# Computational optimisation of a nanobody against a DUF3343 domain-containing protein

The target is a DUF3343 domain-containing protein from Bacillota, and the binder is a nanobody.

Target sequence, numbered sequentially: MAGQGFSVFLFQSSSYALRAEKLLAQEKIRSKLIPVPRSLSSDCGVCLRTGRADKKKAIMVMEKNSLRFEQVHDLK

Starting nanobody sequence, also numbered sequentially: QVQLQESGGGLVQAGGSLRLSCAASGSLSAFQFLGWYRQAPGKLRELVAAILSSGRTLYADSVKGRFTISRDNAKNTVYLQMNSLKAEDTAVYYCNAVRTDGNELSDYWGQGTQVTVSS

Structure prediction before any mutation:
């Protein structure tokens, strides 16, 4: 099983995406803002990439801090 | 392999301006994301501004209205115009470039340029 890929979070706006990158860094979760992959779309054109293994922790951290994301996708 | 080289940092009084440059060793058209991050001592690196291949720009809330990112494709250079500088803008500023090939991603960073804002 390829257990160590990436996940991307899509946000309603770039403000949310930037806040999310900062929040995850504070929680010591490696992440990086990247262009939204061509297979996906979002209003702001950027998404937040995390390690696949960190997806659940990232979701919990964002929910705990009331930081809404629109979608999360695993990259193959 | 792409190399990025920042320049334009220095010491400036609060209220002043600086223009940072990031020269790329290859064509900027290869990159879908060009950005500036900054890191102050004891702080985490944070995004300051980015420009996408579409021309769309993004800014951290703390710099909106004061900083402007731009690019000059003929010179393969990205700029960050920083106006109305504040002491809290003191940091090492890093140029970042991202290229994607399908789901694969190449992430390039410069060595950084110091900006120091005295009050």
């Amino acid at each position: 099983m390829a257990g160590q890929g990436f996940s991307v979070f899509l946000f309603q706006s770039s403000s949310y995406a930037l806040r999310a990158e900062k929040l995850l860094a504070q929680e010591k979760i490696r992440s990086k803002l990247i262009p939204v992959p061509r297979s996906l779309s979002s209003d702001c054109g950027v998404c937040l990439r995390t390690g696949r293994a960190d997806k659940k922790k990232a979701i919990m951290v964002m929910e705990k801090n009331s930081l809404r994301f629109e979608q999360v996708h695993d990259l193959k | 392999q792409v190399q990025l080289q920042e320049s334009g940092g220095g010491l400036v009084q609060a209220g002043g301006s600086l223009r940072l440059s990031c020269a790329a060793s290859g064509s900027l058209s290869a990159f879908q994301f060009l950005g500036w991050y900054r890191q102050a001592p004891g702080k985490l690196r944070e995004l300051v501004a980015a420009i996408l291949s579409s021309g769309r720009t993004l800014y951290a809330d703390s710099v909106k209205g004061r900083f402007t990112i731009s690019r000059d494709n003929a010179k393969n250079t990205v700029y960050l115009q920083m106006n109305s500088l504040k002491a809290e803008d003191t940091a090492v500023y890093y140029c970042n470039a991202v290229r994607t090939d399908g789901n694969e991603l190449s992430d390039y960073w410069g060595q950084g340029t110091q900006v120091t804002v005295s009050s």

No binding was measured here: the structures and the effects of mutations alike are computed by a structure prediction model.

## 1. Leu58→Phe with Leu105→Met

For binding to the target, Leu58→Phe combined with Leu105→Met is predicted to be strongly detrimental. In the starting nanobody, Leu58 in CDR2 packs against the target's Ser14 and Val46, while Leu105 in CDR3 covers the target's Ile34. With both changed, the model no longer places the binder with confidence, so there are no new contacts to compare. Phe is bulkier than Leu and may not fit, but the pair does not show which mutation does the harm. Both leucines stay.

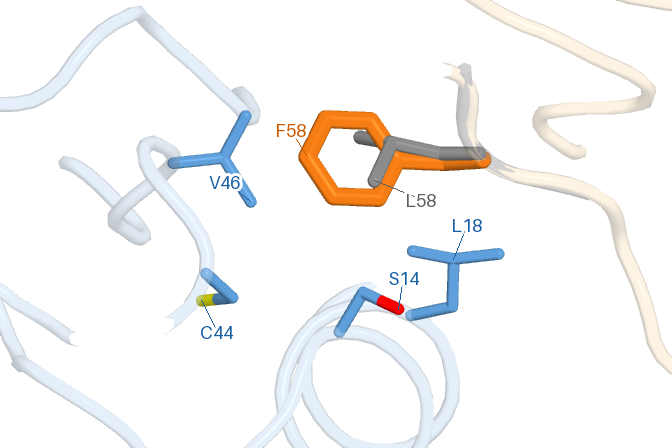
Close-up of Leu58→Phe laid onto the earlier design's pose, with the old side chain in gray, the new one in orange and the target's Ser14, Leu18, Cys44 and Val46 in blue. Throughout, dashed lines are the polar contacts of just the one model drawn; the discussion ignores those that don't recur across predictions.

## 2. Phe33→Leu

The Phe33→Leu variant should, by prediction, bind the target far less tightly than the best design so far. Phe33 lies in CDR1 and packs on the target's Leu33, Pro35 and Val46, a hydrophobic patch. Leu is also hydrophobic but smaller and not aromatic, which probably leaves this patch less well covered. The model finds no reliable placement for the variant, and Phe33 is retained.

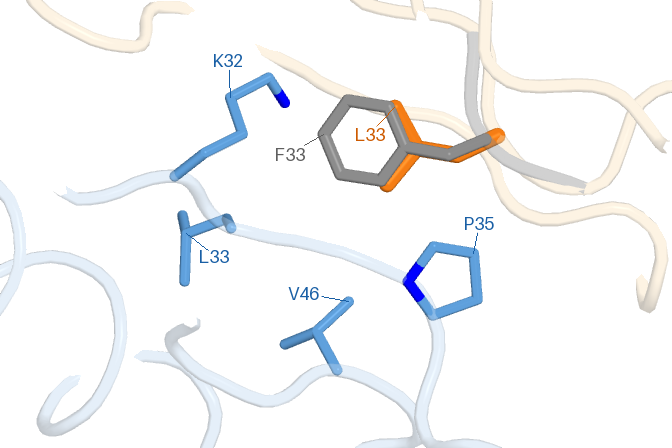
Close-up of Phe33→Leu laid onto the earlier design's pose, with the target's Lys32, Leu33, Pro35 and Val46.

## 3. Tyr59→Glu with Asp107→Asn

The predicted binding of the Tyr59→Glu, Asp107→Asn variant falls far below that of the best design so far. Tyr59, in CDR2, makes only marginal contact with the target's Leu18, and Asp107, in CDR3, only marginal contact with the target's Lys32. The variant's pose is too uncertain to read. Asn lacks the negative charge that Asp offers to Lys32, a plausible cause, though the change at Tyr59 may contribute as much. Neither mutation is kept.

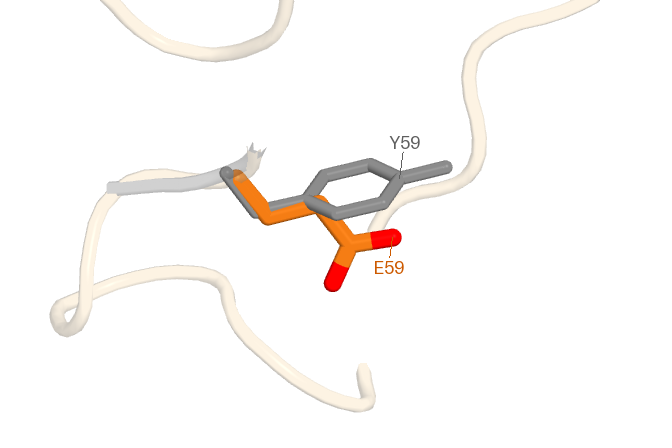
Close-up of Tyr59→Glu laid onto the earlier design's pose, with no target residue close enough to be drawn.

## 4. Asp107→Thr

Asp107→Thr on the target: probable impairment, and a large one by prediction. This mutation tests position 107 alone. Asp107 only grazes the target's Lys32, yet replacing it is enough to cost the model its confident pose. Thr is polar but uncharged, so the likely loss is the attraction between an acidic side chain and a basic one. Asp107 remains in place.

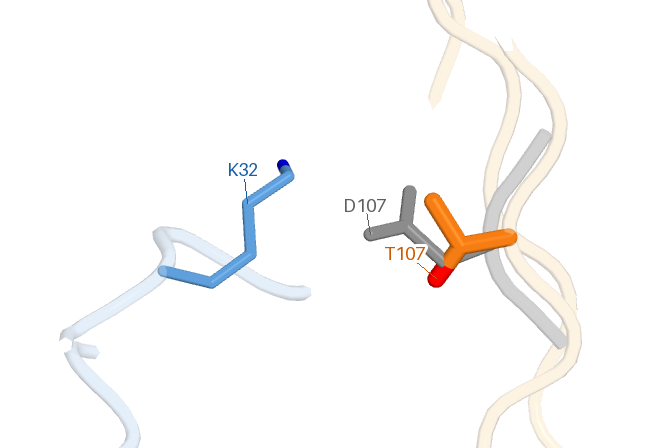
Close-up of Asp107→Thr laid onto the earlier design's pose, with the target's Lys32.

## 5. Arg56→Gln

The Arg56→Gln variant is predicted to bind the target better. Arg56, in CDR2, hydrogen-bonds to the backbone of the target's Asp43 and packs on the target's Cys44. Gln56 is shorter and uncharged, and here it makes only slight contact with the target's Gly45. The listed contacts thus become fewer, and they do not explain the gain. Gln56 is carried forward into the best design so far.

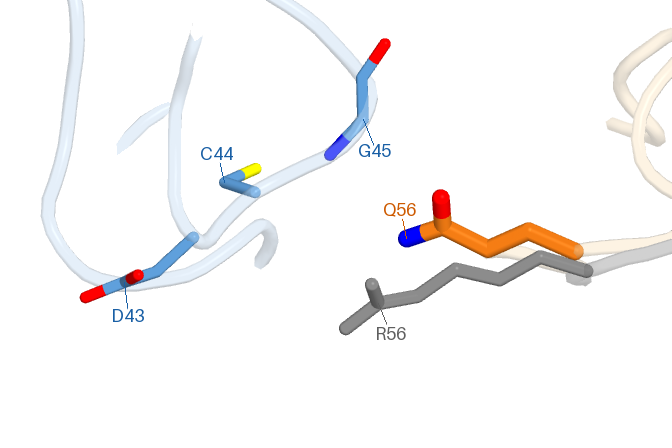
Close-up of Arg56→Gln, with the target's Asp43, Cys44 and Gly45.

## 6. Asn103→Asp

According to the prediction, the Asn103→Asp variant binds the target no differently from the best design so far. Asn103, in CDR3, hydrogen-bonds to the backbone of the target's Lys76, near the end of the target chain. Asp103 loses that bond and only brushes Lys76. The unchanged outcome suggests that this hydrogen bond contributes little. Asn103 is kept.

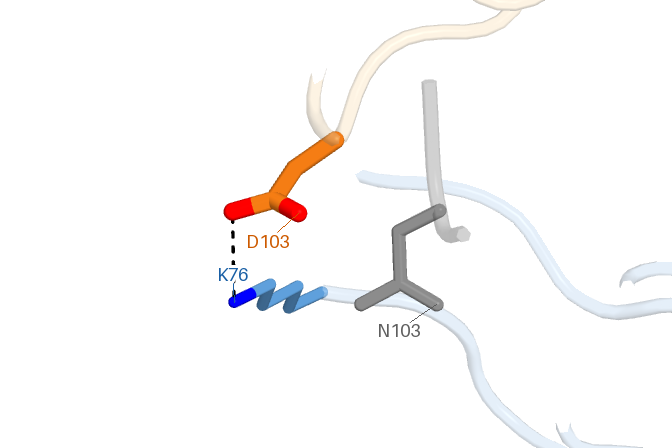
Close-up of Asn103→Asp, with the old binder laid onto the new pose and the target's Lys76.

## 7. Thr100→Val with Asn103→Asp

For binding to the target, Thr100→Val combined with Asn103→Asp is predicted to be neutral. Thr100, in CDR3, lies at the edge of the target's Pro35, and Val100 packs on that proline more fully, as expected of a more hydrophobic side chain. Asp103, meanwhile, has no steady contact with the target. The added packing may offset the lost hydrogen bond, or both effects may simply be small. Neither mutation is carried forward.

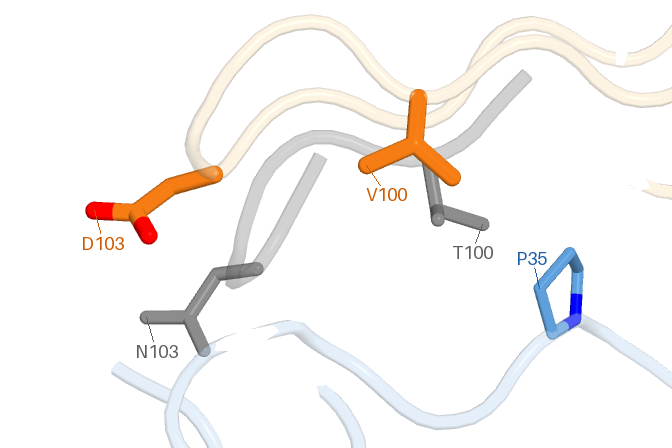
Close-up of Thr100→Val and Asn103→Asp, with the old binder laid onto the new pose and the target's Pro35.

## 8. Leu28→Ile with Asn103→Gly

The Leu28→Ile, Asn103→Gly variant should, by prediction, bind the target as well as the best design so far. Residue 28, in CDR1, has no steady contact with the target before or after the mutation, and Leu and Ile are much alike. Gly103 has no side chain with which to bond to the backbone of the target's Lys76, and that contact disappears. Its loss again goes without a visible penalty. Leu28 and Asn103 both stay.

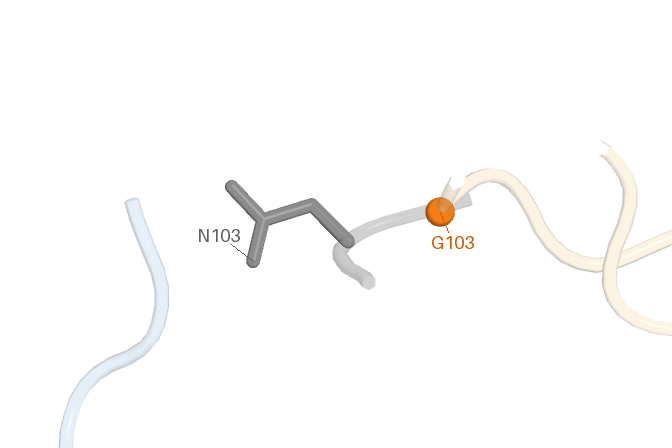
Close-up of Asn103→Gly, with the old binder laid onto the new pose and no target residue close enough to be drawn.

## 9. Asn103→Gln with Leu105→Ser

The predicted binding of the Asn103→Gln, Leu105→Ser variant outperforms that of the best design so far. Gln103 keeps the hydrogen bond to the backbone of the target's Lys76, adds one to the target's Ser39 and packs on the target's Leu75. Leu105 had packed on the target's Ile34 and Arg49; Ser105 instead hydrogen-bonds to Arg49. Nearby, Val98 now also packs on Ile34, Thr100 packs on the target's Pro35, and Asp107 forms a salt bridge with Arg49. The longer Gln and the polar Ser plausibly suit this mixed surface, but the two are not separated. Both are carried forward.

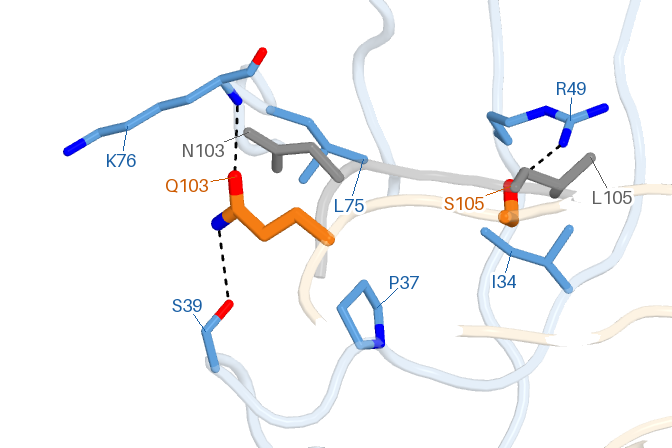
Close-up of Asn103→Gln and Leu105→Ser, with the old binder laid onto the new pose and the target's Ile34, Pro37, Ser39, Arg49, Leu75 and Lys76.

## 10. Val98→Ser

Val98→Ser on the target: probable impairment, by prediction. Val98, in CDR3, packs on the target's Ile34 and Pro35. Ser98 gives up that packing for a hydrogen bond to the target's Lys32. Asp107 also gains a salt bridge with Lys32, while Gln56 and Gln103 lose their hydrogen bonds to the backbones of the target's Cys44 and Lys76. The small polar Ser is probably a poor substitute against a hydrophobic patch. Val98 is retained.

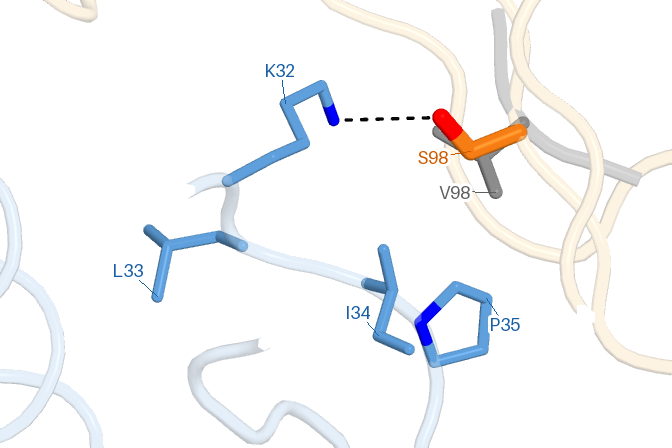
Close-up of Val98→Ser, with the target's Lys32, Leu33, Ile34 and Pro35.

## 11. Leu52→Phe with Asn96→Asp

The Leu52→Phe, Asn96→Asp variant is predicted to bind the target far worse. Leu52, in CDR2, packs on the target's Gly45 and Val46, and Asn96, in CDR3, hydrogen-bonds to the target's Lys32. No dependable pose remains after the change. An acidic residue might be expected to suit Lys32, so charge alone gives no ready explanation; the bulk of Phe52 may matter, but the pair leaves this open. Leu52 and Asn96 stay.

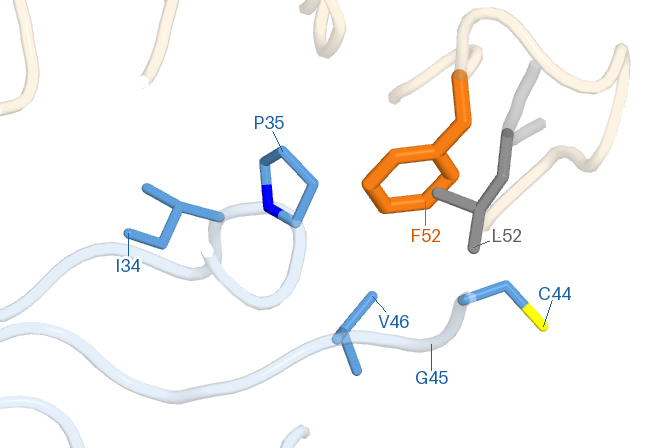
Close-up of Leu52→Phe, with the target's Ile34, Pro35, Cys44, Gly45 and Val46.

## 12. Asn96→Ile

According to the prediction, the Asn96→Ile variant binds the target far worse than the best design so far. Here position 96 is changed alone. The Ile side chain cannot form the hydrogen bond that Asn96 makes to the target's Lys32, which probably explains much of the loss. The model cannot settle the variant on the target, and Asn96 is kept.

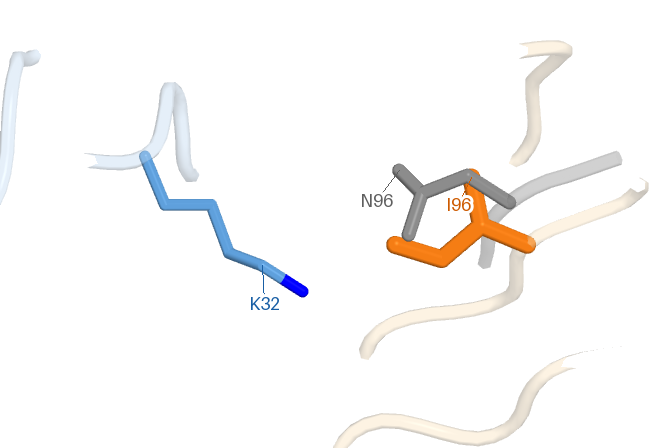
Close-up of Asn96→Ile, with the target's Lys32.

## 13. Asn96→Arg with Val98→Ile

For binding to the target, Asn96→Arg combined with Val98→Ile is predicted to be strongly detrimental. Asn96 bonds to the target's Lys32, and Val98 packs on the target's Ile34 and Pro35. Arg96 would bring a positive charge towards the positively charged Lys32, a likely source of repulsion. Ile98 stays hydrophobic but is larger than Val, and its share of the damage is unknown. The pose is again unreliable, and neither mutation is kept.

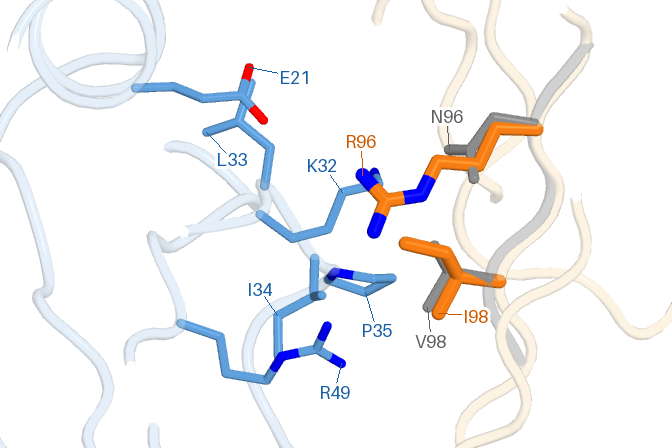
Close-up of Asn96→Arg and Val98→Ile laid onto the earlier design's pose, with the target's Glu21, Lys32, Leu33, Ile34, Pro35 and Arg49.

## 14. Gln32→Lys with Leu58→Pro

The Gln32→Lys, Leu58→Pro variant should, by prediction, bind the target far less tightly than the best design so far. Lys32 of the binder, in CDR1, still packs on the target's Pro35 but now sits near the target's Arg38, where like charges probably repel. Leu58 had packed on the target's Leu18 and Val46; Pro58 touches Ser14 and Leu18 and loses Val46. Leu52 also loses its packing on the target's Gly45, and Gln56 its hydrogen bond to the backbone of Cys44, while Asp107 gains packing on the target's Lys32. The two mutations cannot be told apart, and neither is kept.

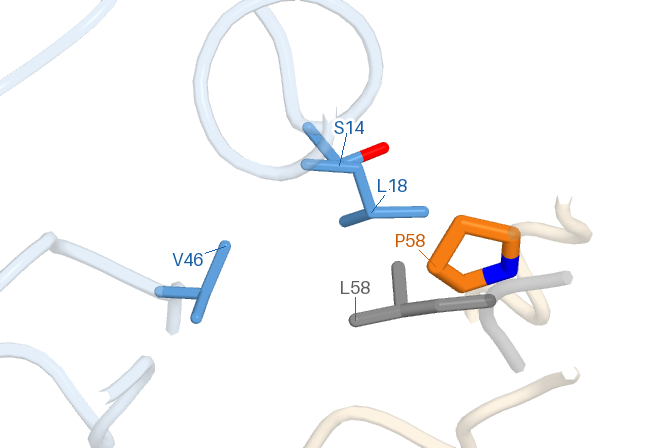
Close-up of Leu58→Pro, with the target's Ser14, Leu18 and Val46.

## 15. Val98→Asp with Thr100→Tyr

The predicted binding of the Val98→Asp, Thr100→Tyr variant falls far below that of the best design so far. Val98 packs on the target's Ile34 and Pro35, and Thr100 on the same proline. Asp98 would place a charge against this hydrophobic surface, a probable cause of harm, though the much larger Tyr100 may add to it. No trustworthy pose results. Val98 and Thr100 stay.

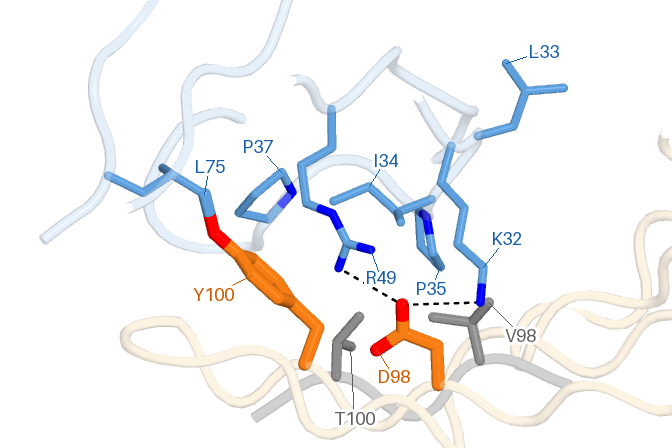
Close-up of Val98→Asp and Thr100→Tyr, with the target's Lys32, Leu33, Ile34, Pro35, Pro37, Arg49 and Leu75.

## 16. Phe33→Ile with Leu52→Phe

Phe33→Ile with Leu52→Phe on the target: probable impairment, and a large one by prediction. Phe33 packs on the target's Leu33, Pro35 and Val46, and Leu52 on the target's Gly45 and Val46. The pair moves the aromatic ring from one position to the other, and the confident pose is lost. Ile33, like Leu33 earlier, lacks an aromatic ring, which may be the weakness, but Phe52 could also contribute. Both original residues remain.

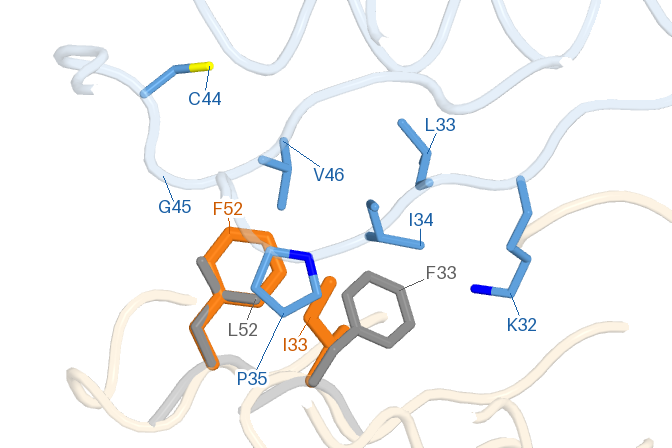
Close-up of Phe33→Ile and Leu52→Phe laid onto the earlier design's pose, with the target's Lys32, Leu33, Ile34, Pro35, Cys44, Gly45 and Val46.

## 17. Phe33→Trp

The Phe33→Trp variant is predicted to bind the target worse. Trp33 keeps the aromatic character and packs on the same target residues as Phe33: Leu33, Pro35 and Val46. The contacts therefore do not explain the loss; the greater size of Trp is one possible reason. Phe33 is kept.

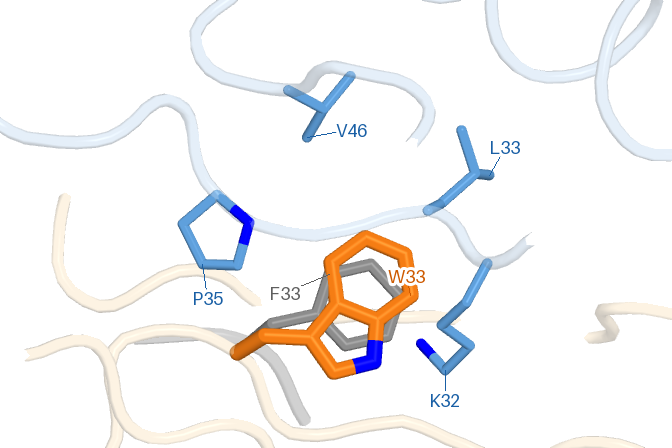
Close-up of Phe33→Trp, with the target's Lys32, Leu33, Pro35 and Val46.

## The final design

The best design overall carries Arg56→Gln, Asn103→Gln and Leu105→Ser, and is predicted to bind the target far better than the starting nanobody.

Final nanobody sequence: QVQLQESGGGLVQAGGSLRLSCAASGSLSAFQFLGWYRQAPGKLRELVAAILSSGQTLYADSVKGRFTISRDNAKNTVYLQMNSLKAEDTAVYYCNAVRTDGQESSDYWGQGTQVTVSS

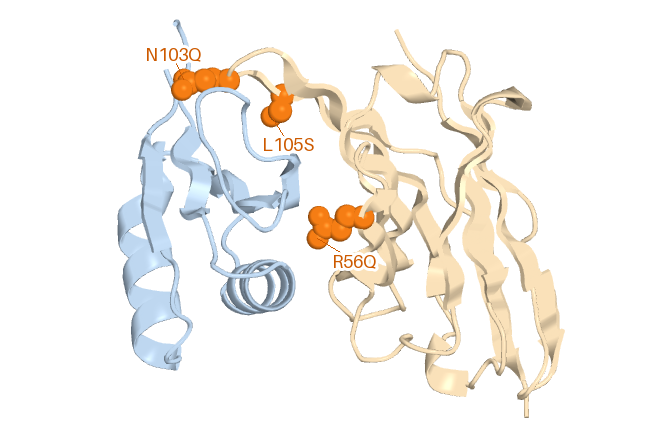
The whole final complex, with the target in pale blue, the binder in pale orange and the side chains that differ from the start as orange spheres.

## What this target wants from a binder

The predictions favor a hydrophobic centre bordered by carefully placed polar and acidic groups. At position 33, Phe is preferred over every alternative tried: Leu and Trp each do worse alone, and Ile fails alongside a second mutation. Val98 suits the target's Ile34 and Pro35; Ser is worse there, while Ile and Asp fail only in pairs. Leu52 and Leu58 also look worth keeping, with less certainty, since their replacements were never tested alone.

Around the target's Lys32 and Arg49, the binder needs the right polar groups. Asn96 appears important: Ile fails alone, and Asp and Arg fail in pairs. Asp107 should keep its negative charge, since Thr fails alone and Asn fails in a pair. Added positive charge near Lys32 or Arg38 is best avoided, though both such mutations came with a partner.

The edges are more tolerant. Gln is favored over Arg at position 56, for reasons the contacts do not show. Position 103 accepts Asp without loss, and apparently Gly, while Gln103 together with Ser105 is predicted to improve binding as a pair. Tyr37, Leu44, Leu47 and Trp109 in the framework also touch the target, but they were never varied, so their importance remains untested.